A tyrosine on a strand of 7,8-dihydroneopterin aldolase from Nitriliruptoria marked our target site, offering an aromatic ring on a surface rich in arginines. The binder was an antibody Fv. Nothing here was measured: every structure and every outcome was computed.

The target sequence was: MGAGDRIELVGLRAYGRHGVQPEEHTRGQPFVVDVTLSVDLRGAGASDALRDTVDYGALADRVRAAITDTRFDLIEALAEHVAGLALDEPRVEEASVRVAKPHAPVPADVGEVAVSVTRSRESAS

The starting Fv was: VH: QVQLVESGGGVVQPGRSLRLSCASSGFTVRKYDVHWVRQPPGKGLEWVAFIQGGFGDKYYSDSVKGRFTISRDNSKNTVYLQMNSLRAEDTALYYCARVLDEYSYDQYLAYWGQGTLVTVSS VL: EIVLTQSPSSLSASVQDRVTITCRASQVVNKVLAWFQQKPGKAPKLLIYAASTLQSGVPSRFRGSGSGTDFTLTISSLQPEDFATYYCQQVLYVPFTFGGGTKVDIK

Here is the predicted structure of the unmutated complex.
Amino acid sequence: MGAGDRIELVGLRAYGRHGVQPEEHTRGQPFVVDVTLSVDLRGAGASDALRDTVDYGALADRVRAAITDTRFDLIEALAEHVAGLALDEPRVEEASVRVAKPHAPVPADVGEVAVSVTRSRESAS
Amino acid sequence: QVQLVESGGGVVQPGRSLRLSCASSGFTVRKYDVHWVRQPPGKGLEWVAFIQGGFGDKYYSDSVKGRFTISRDNSKNTVYLQMNSLRAEDTALYYCARVLDEYSYDQYLAYWGQGTLVTVSS
Amino acid sequence: EIVLTQSPSSLSASVQDRVTITCRASQVVNKVLAWFQQKPGKAPKLLIYAASTLQSGVPSRFRGSGSGTDFTLTISSLQPEDFATYYCQQVLYVPFTFGGGTKVDIK
């Protein structure tokens, strides 16, 4: 295994309706998702063949669609869902997902609310 | 220097279609969120639509959803607004505008074109 | 949609006056609010974003403040070039919305 080899999908932005507040259910607000895939890249690097790597364009599309097309009360649940999408890729050994809510409607004047999860093929249920 | 130039406005009958163009220079349109904002003569500003930089997700106001389509041609550095099933209330000066920062989630409209007039009358 | 109510709808003022314009949102928009200046026949110009951050090239006599639902644009010493219409805009939630505008006329 190429130690530390990874594919990074950084700054996947879309509007979604995740949150517990009533206005969040009916109005779109921005979410930013980062996905890091632990994948052995030596095969694809040697062969220069698309079939030897993850189709990260297609994965990015599915992640953005998940932001827009699902609705969760908690961004933890969105992060779990996205990790599942990443782990559906057979070559992915581990997925780290960060979901940020840049303008979260919280009483305190925080800059953003974000959660990060890491799931591996061995620890995924 | 950042420039946006709208074109394609004109006088059309209700129910007809029109396509507006926003020719951009001084920045790569693929990297920035670009909006359409309209202003009926003598009235205030109304947000219409935007297309997200990068992957190109599209968002519309309720008043135009289903009738208008925003799109982008990266090779021509141009954003379009296809306006179908036009109504009298669509009469306005149409501006395109670019957000402040590339790849930003913030939609602060820092750069504006001069606008193109669309008149829908029978 | 989120309604932004600007007050007053118009005002008359003299050069050097302090001018205060308010924008009230029907729902909480945190600090995700912009202010624009528009002169007749011209495109809007961004003055302030994130409720209080001055856009590059905008004179320091313009000041924005507020968060949540109540926002204020203040011009500390009105100049001849400041006679215009001013709009607020919330950009937290789609669809984005503008206030109705405040026209500042010379007295």

Binder residues carry HC or LC, for heavy or light chain, and unprefixed residues, like that tyrosine, Y15, belong to the target. Numbering is sequential along each chain. Each mutant was compared with its parent, the best design up to that point.

## Mutant 1

We began with HC D33Q, HC S104Y and LC Q27D. HC D33 had formed a salt bridge with R13, which the HC S104 backbone also hydrogen-bonded, while LC Q27 grazed E23 and R27. According to the prediction, the mutant was far worse at holding the target. It could not be placed reliably, so the salt bridge's loss was only a suspect.

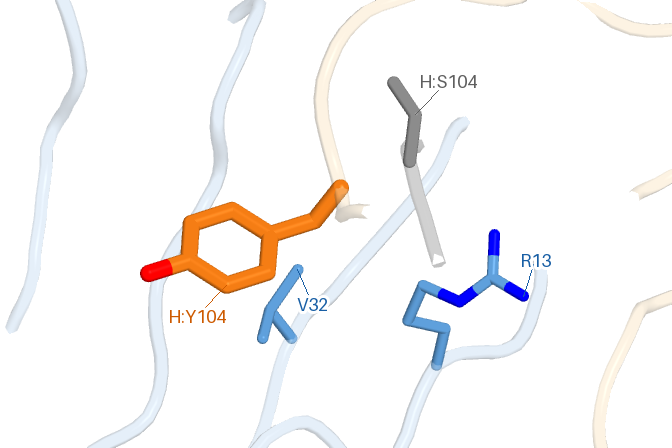
HC S104Y is laid onto the parent's pose near R13 and V32, with the old side chain gray, the new one orange and target residues blue. Only one of the repeated predictions is pictured each time, with dashes for its possible hydrogen bonds; a bond that most other predictions lack is treated as absent in the text.

## Mutant 2

Next came HC Q52M, HC Y59W and HC Y105M. The glutamine had touched R13 and HC Y59 had touched Y15, each hydrogen-bonding its partner's backbone; HC Y105 lay against V32, P102 and H103. Predicted binding was stronger, and this became the parent.

HC M52 now spanned R13, A14 and Y15, HC W59 covered Y15, R17, G28 and T68, and HC M105 exchanged H103 for R13. Broader packing apparently outweighed the lost hydrogen bonds, though no substitution could be credited alone.

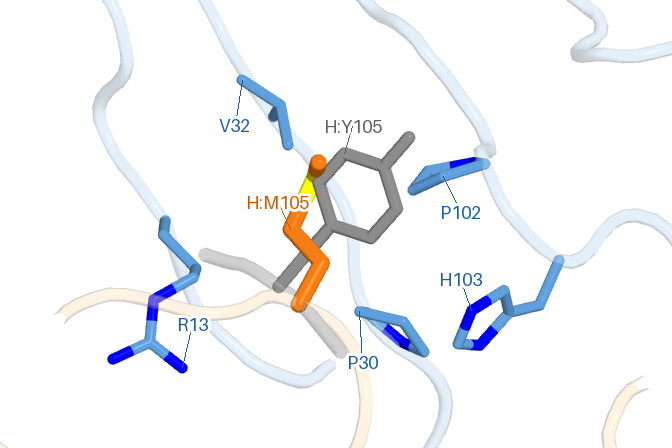
HC Y105M is shown with R13, P30, V32, P102 and H103.

## Mutant 3

HC D106G removed a side chain that had hydrogen-bonded H103. Taken alone, it was expected to leave binding about as tight as the parent's. Glycine made no lasting contact, suggesting that the bond contributed little. The parent stayed.

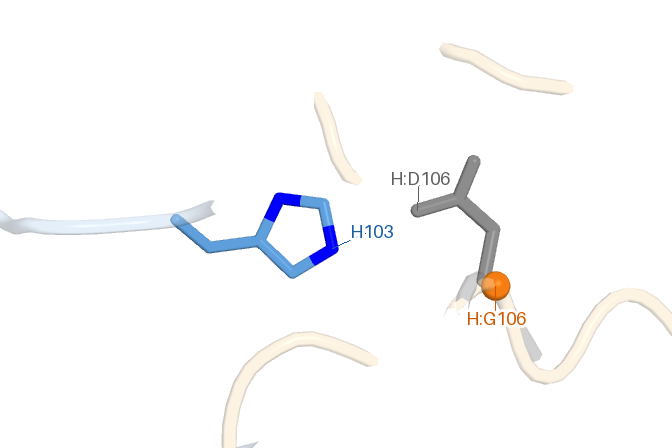
HC D106G is shown with H103.

## Mutant 4

HC S104D changed the serine whose backbone bonded to R13. The computed result was near parity with the parent, which was kept. Aspartate preserved that bond, and its charge apparently found no partner.

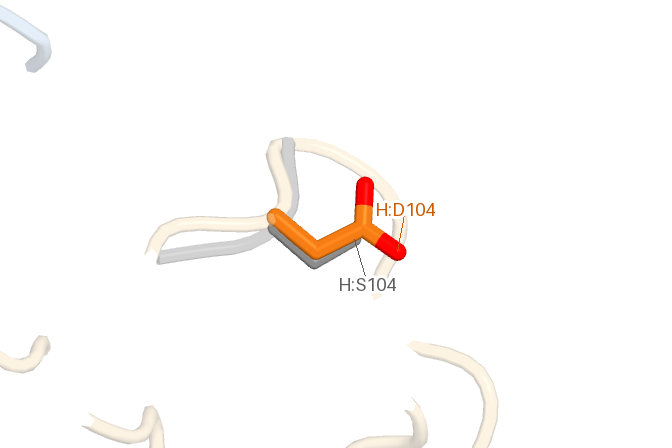
HC S104D is shown with no target residue close enough to draw.

## Mutant 5

HC F55Y, HC W59Y and HC M105Y came together. The phenylalanine had touched D61 and R64, the tryptophan the patch around Y15, and the methionine R13, V32 and P102. As modelled, the mutant engaged the target less strongly and was dropped.

HC Y55 added hydrogen bonds to D61 and R64, but HC Y59 reached only Y15 and HC Y105 lost R13. Narrower packing probably cost more than the new bonds returned.

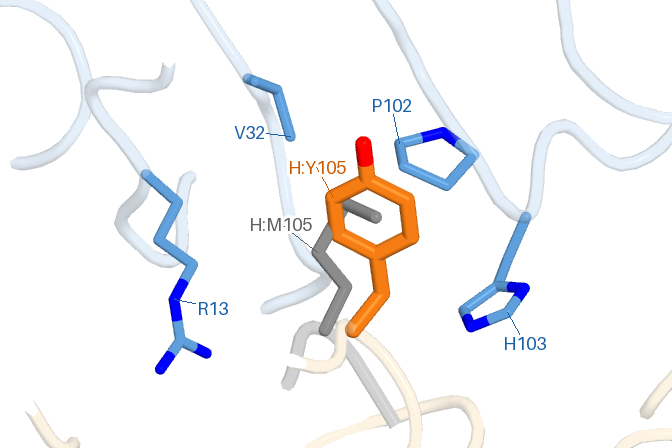
HC M105Y is shown with R13, V32, P102 and H103.

## Mutant 6

HC F55Y alone added a hydroxyl to the ring resting on D61 and R64. It kept predicted affinity near baseline and was not adopted. Tyrosine packed as phenylalanine had, this time without hydrogen bonds, which pointed to the two reversions behind the previous loss.

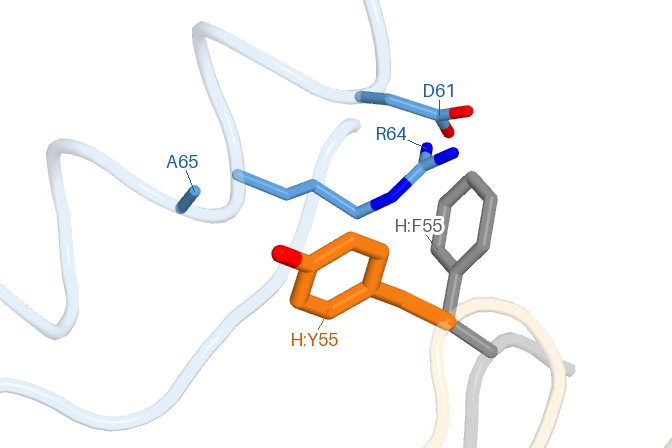
HC F55Y is shown with D61, R64 and A65.

## Mutant 7

LC K31R replaced a lysine that had no persistent target contact. By the prediction, the binder was essentially no better or worse, and the parent remained. Arginine found no steady partner either.

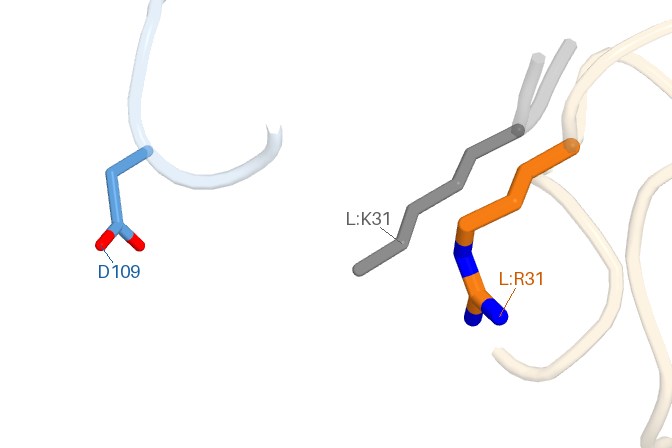
LC K31R is shown with D109.

## Mutant 8

HC W59S removed the indole covering Y15, R17, G28 and T68. Predicted binding was weaker, so tryptophan stayed. Serine held none of those contacts, and LC V94 stopped packing against G28. This isolated the position, whose value seemed to lie in its broad ring.

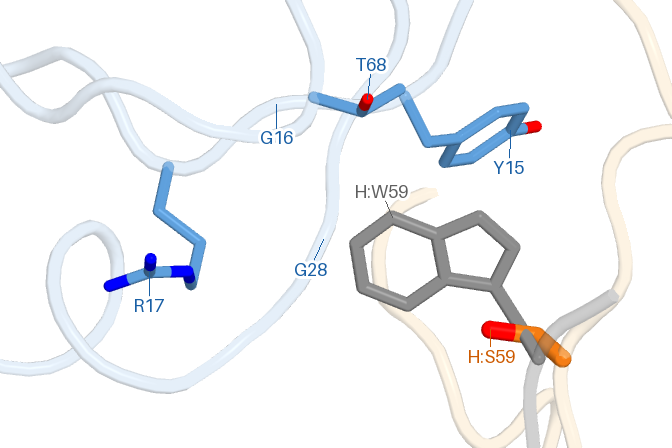
HC W59S is shown with Y15, G16, R17, G28 and T68.

## Mutant 9

LC V94E replaced a valine that had touched Y15 and G28 and shared a backbone-to-backbone hydrogen bond with G28. Taken alone, it was expected to tighten binding, and the mutant became the parent.

Glutamate gave up Y15 but added a side-chain hydrogen bond to the G28 backbone, which valine cannot make. That plausibly helped, along with new bonds from the LC E1 backbone to E23 and the LC V91 backbone to H103.

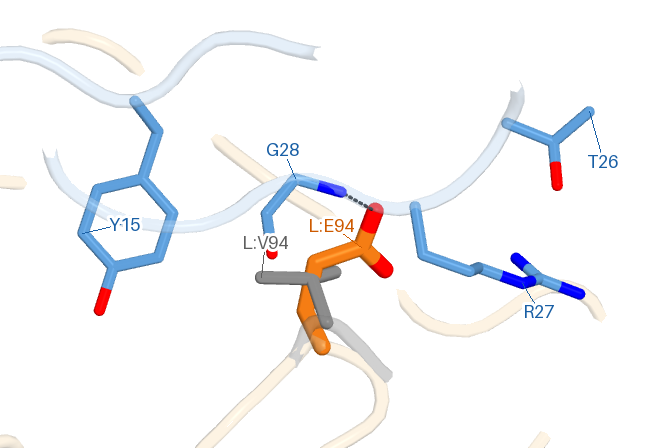
LC V94E is shown with Y15, T26, R27 and G28.

## Mutant 10

LC L92F changed a leucine that had leaned on H103 and bonded to it through the binder's backbone. The computed result was a gain, and it was carried forward. Phenylalanine kept both interactions and also reached P105, although the LC V91 bond disappeared. Aromatic faces pack well against proline, a likely explanation.

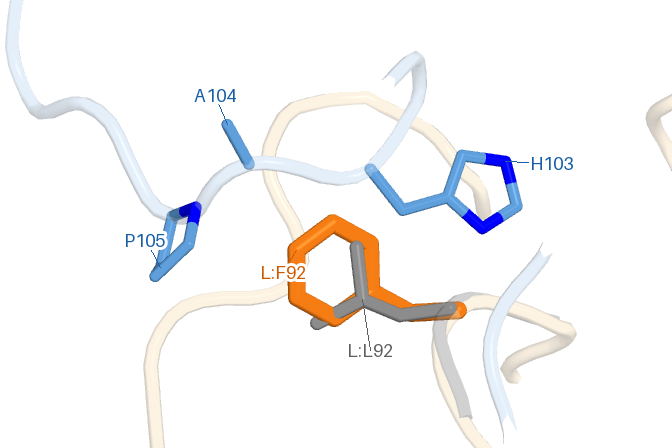
LC L92F is shown with H103, A104 and P105.

## Mutant 11

HC F55Y, HC W59Y and LC F92L altered the rings lying, respectively, on R64, on Y15, R17 and G28, and on H103 and P105. In the model, this mutant engaged the target far less strongly and was discarded.

HC Y59 retreated to Y15, LC L92 lost P105, and a salt bridge from HC D62 to R27 vanished, although LC E94 gained one with R17. Shrinking two packing surfaces together probably did the damage.

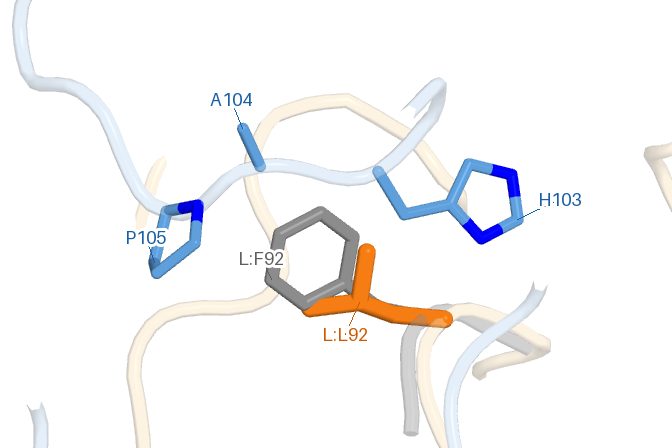
LC F92L is shown with H103, A104 and P105.

## Mutant 12

HC D57F, LC V91D and LC F92Y followed. The aspartate had paired with R64, the valine had brushed H103, and the phenylalanine had covered H103 and P105. Against the parent, which stood, predicted affinity fell sharply. No dependable pose emerged to explain why; removing a salt bridge or partly burying a new charge were possibilities.

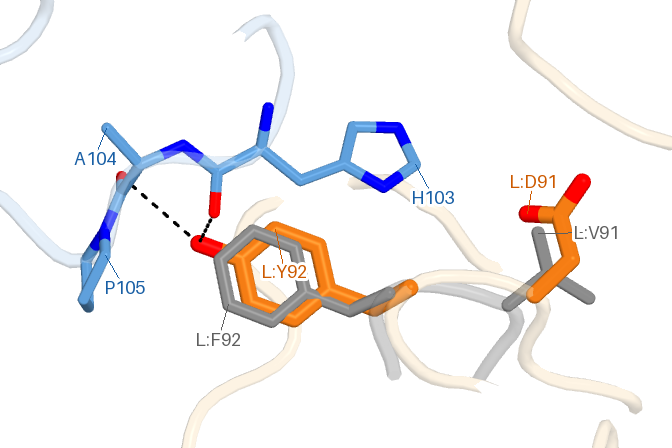
LC F92Y and LC V91D are shown with H103, A104 and P105.

## Mutant 13

HC D57E, HC W59V and HC S104Q changed the partner of R64, the indole over Y15, R17 and G28, and the serine bonded to R13. According to the prediction, the mutant held the target less well, and it was set aside.

HC E57 left R64 for A14 and Y15, while HC V59 only skimmed Y15 and HC Q104 only skimmed R13. Losing the indole might have sufficed to explain this.

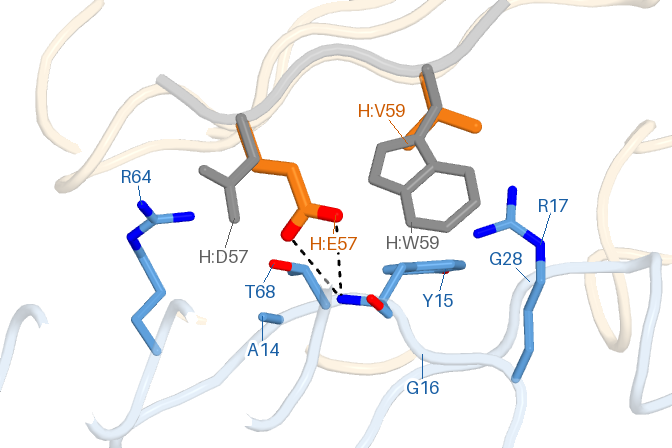
HC D57E and HC W59V are shown with A14, Y15, G16, R17, G28, R64 and T68.

## Mutant 14

LC N30T replaced an asparagine hydrogen-bonded to the A104 backbone. Computed binding was about the same, and the parent was retained. Threonine merely grazed A104 and V106, and LC Y93 lost a hydrogen bond to E24, so neither bond seemed essential.

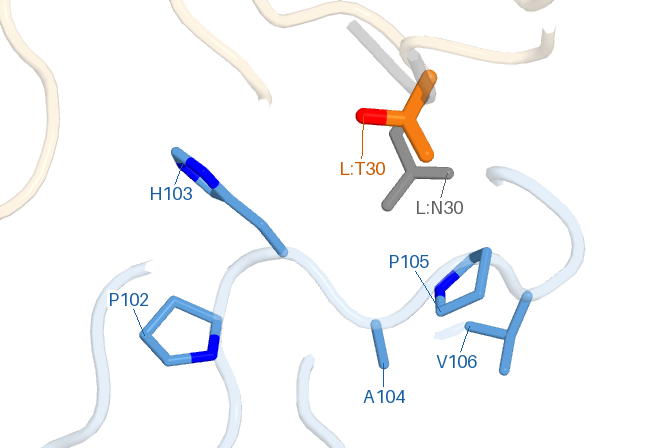
LC N30T is shown with P102, H103, A104, P105 and V106.

## Mutant 15

HC D57E, LC F92L and LC E94A changed the residues meeting, respectively, R64, H103 with P105, and R27 with G28. The mutant was expected to bind far less tightly than the parent and was not kept.

HC E57 preserved the salt bridge this time. However, LC L92 missed P105, LC A94 lost R27 and the side-chain bond to G28, and HC D62 parted from R27. The LC substitutions were therefore the likelier culprits.

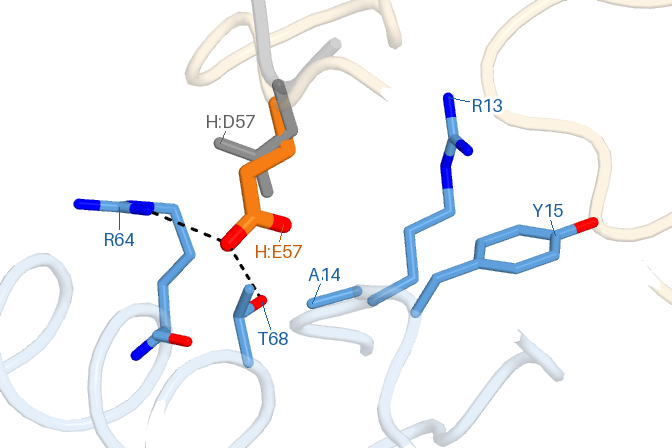
HC D57E is shown with R13, A14, Y15, R64 and T68.

## Mutant 16

HC W59F put a smaller ring in place of the indole on Y15, R17 and G28. The computed result was a loss relative to the parent. Phenylalanine touched only Y15, and some contacts elsewhere faded, suggesting that an aromatic ring needed tryptophan's reach here.

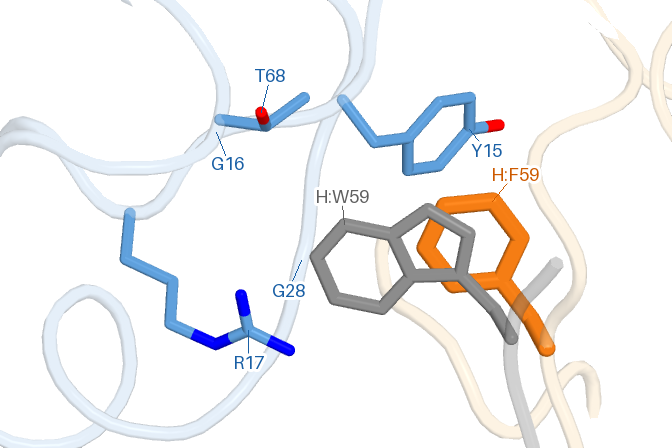
HC W59F is shown with Y15, G16, R17, G28 and T68.

## What the predictions favored

The best design was mutant 10, carrying HC Q52M, HC Y59W, HC Y105M, LC L92F and LC V94E. It was predicted to bind far better than the start, with a confidently modelled interface.

Its sequence was: VH: QVQLVESGGGVVQPGRSLRLSCASSGFTVRKYDVHWVRQPPGKGLEWVAFIMGGFGDKWYSDSVKGRFTISRDNSKNTVYLQMNSLRAEDTALYYCARVLDEYSMDQYLAYWGQGTLVTVSS VL: EIVLTQSPSSLSASVQDRVTITCRASQVVNKVLAWFQQKPGKAPKLLIYAASTLQSGVPSRFRGSGSGTDFTLTISSLQPEDFATYYCQQVFYEPFTFGGGTKVDIK

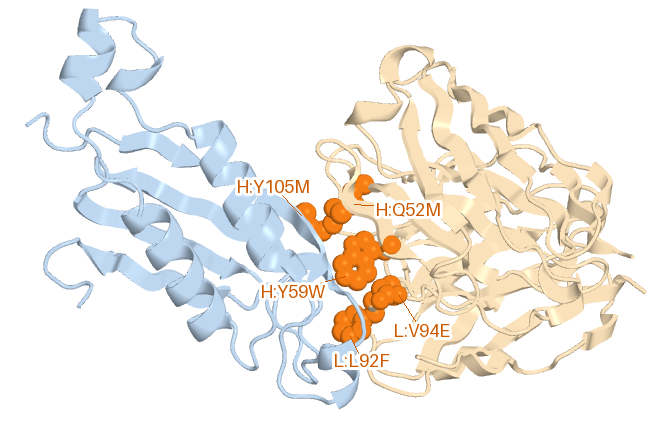
The final complex is shown with the target pale blue, the binder pale orange and the side chains that differ from the start as orange spheres.

The predictions favored broad rings and a well-placed polar group: tryptophan at HC 59 across Y15, R17 and G28, phenylalanine at LC 92 against H103 and P105, and glutamate at LC 94 bonding the G28 backbone. Flexible methionines at HC 52 and HC 105 suited the surface around R13, though neither was tested alone. The favored design also kept HC F50 and LC F96 on Y15, and aspartates at HC 33 and HC 57 opposite R13 and R64.

Single substitutions at HC 55, HC 104, HC 106, LC 30 and LC 31 made little predicted difference. The predictions argued against any smaller side chain tried at HC 59, and against combinations that removed those aspartates or gave up the LC contacts with P105 and G28.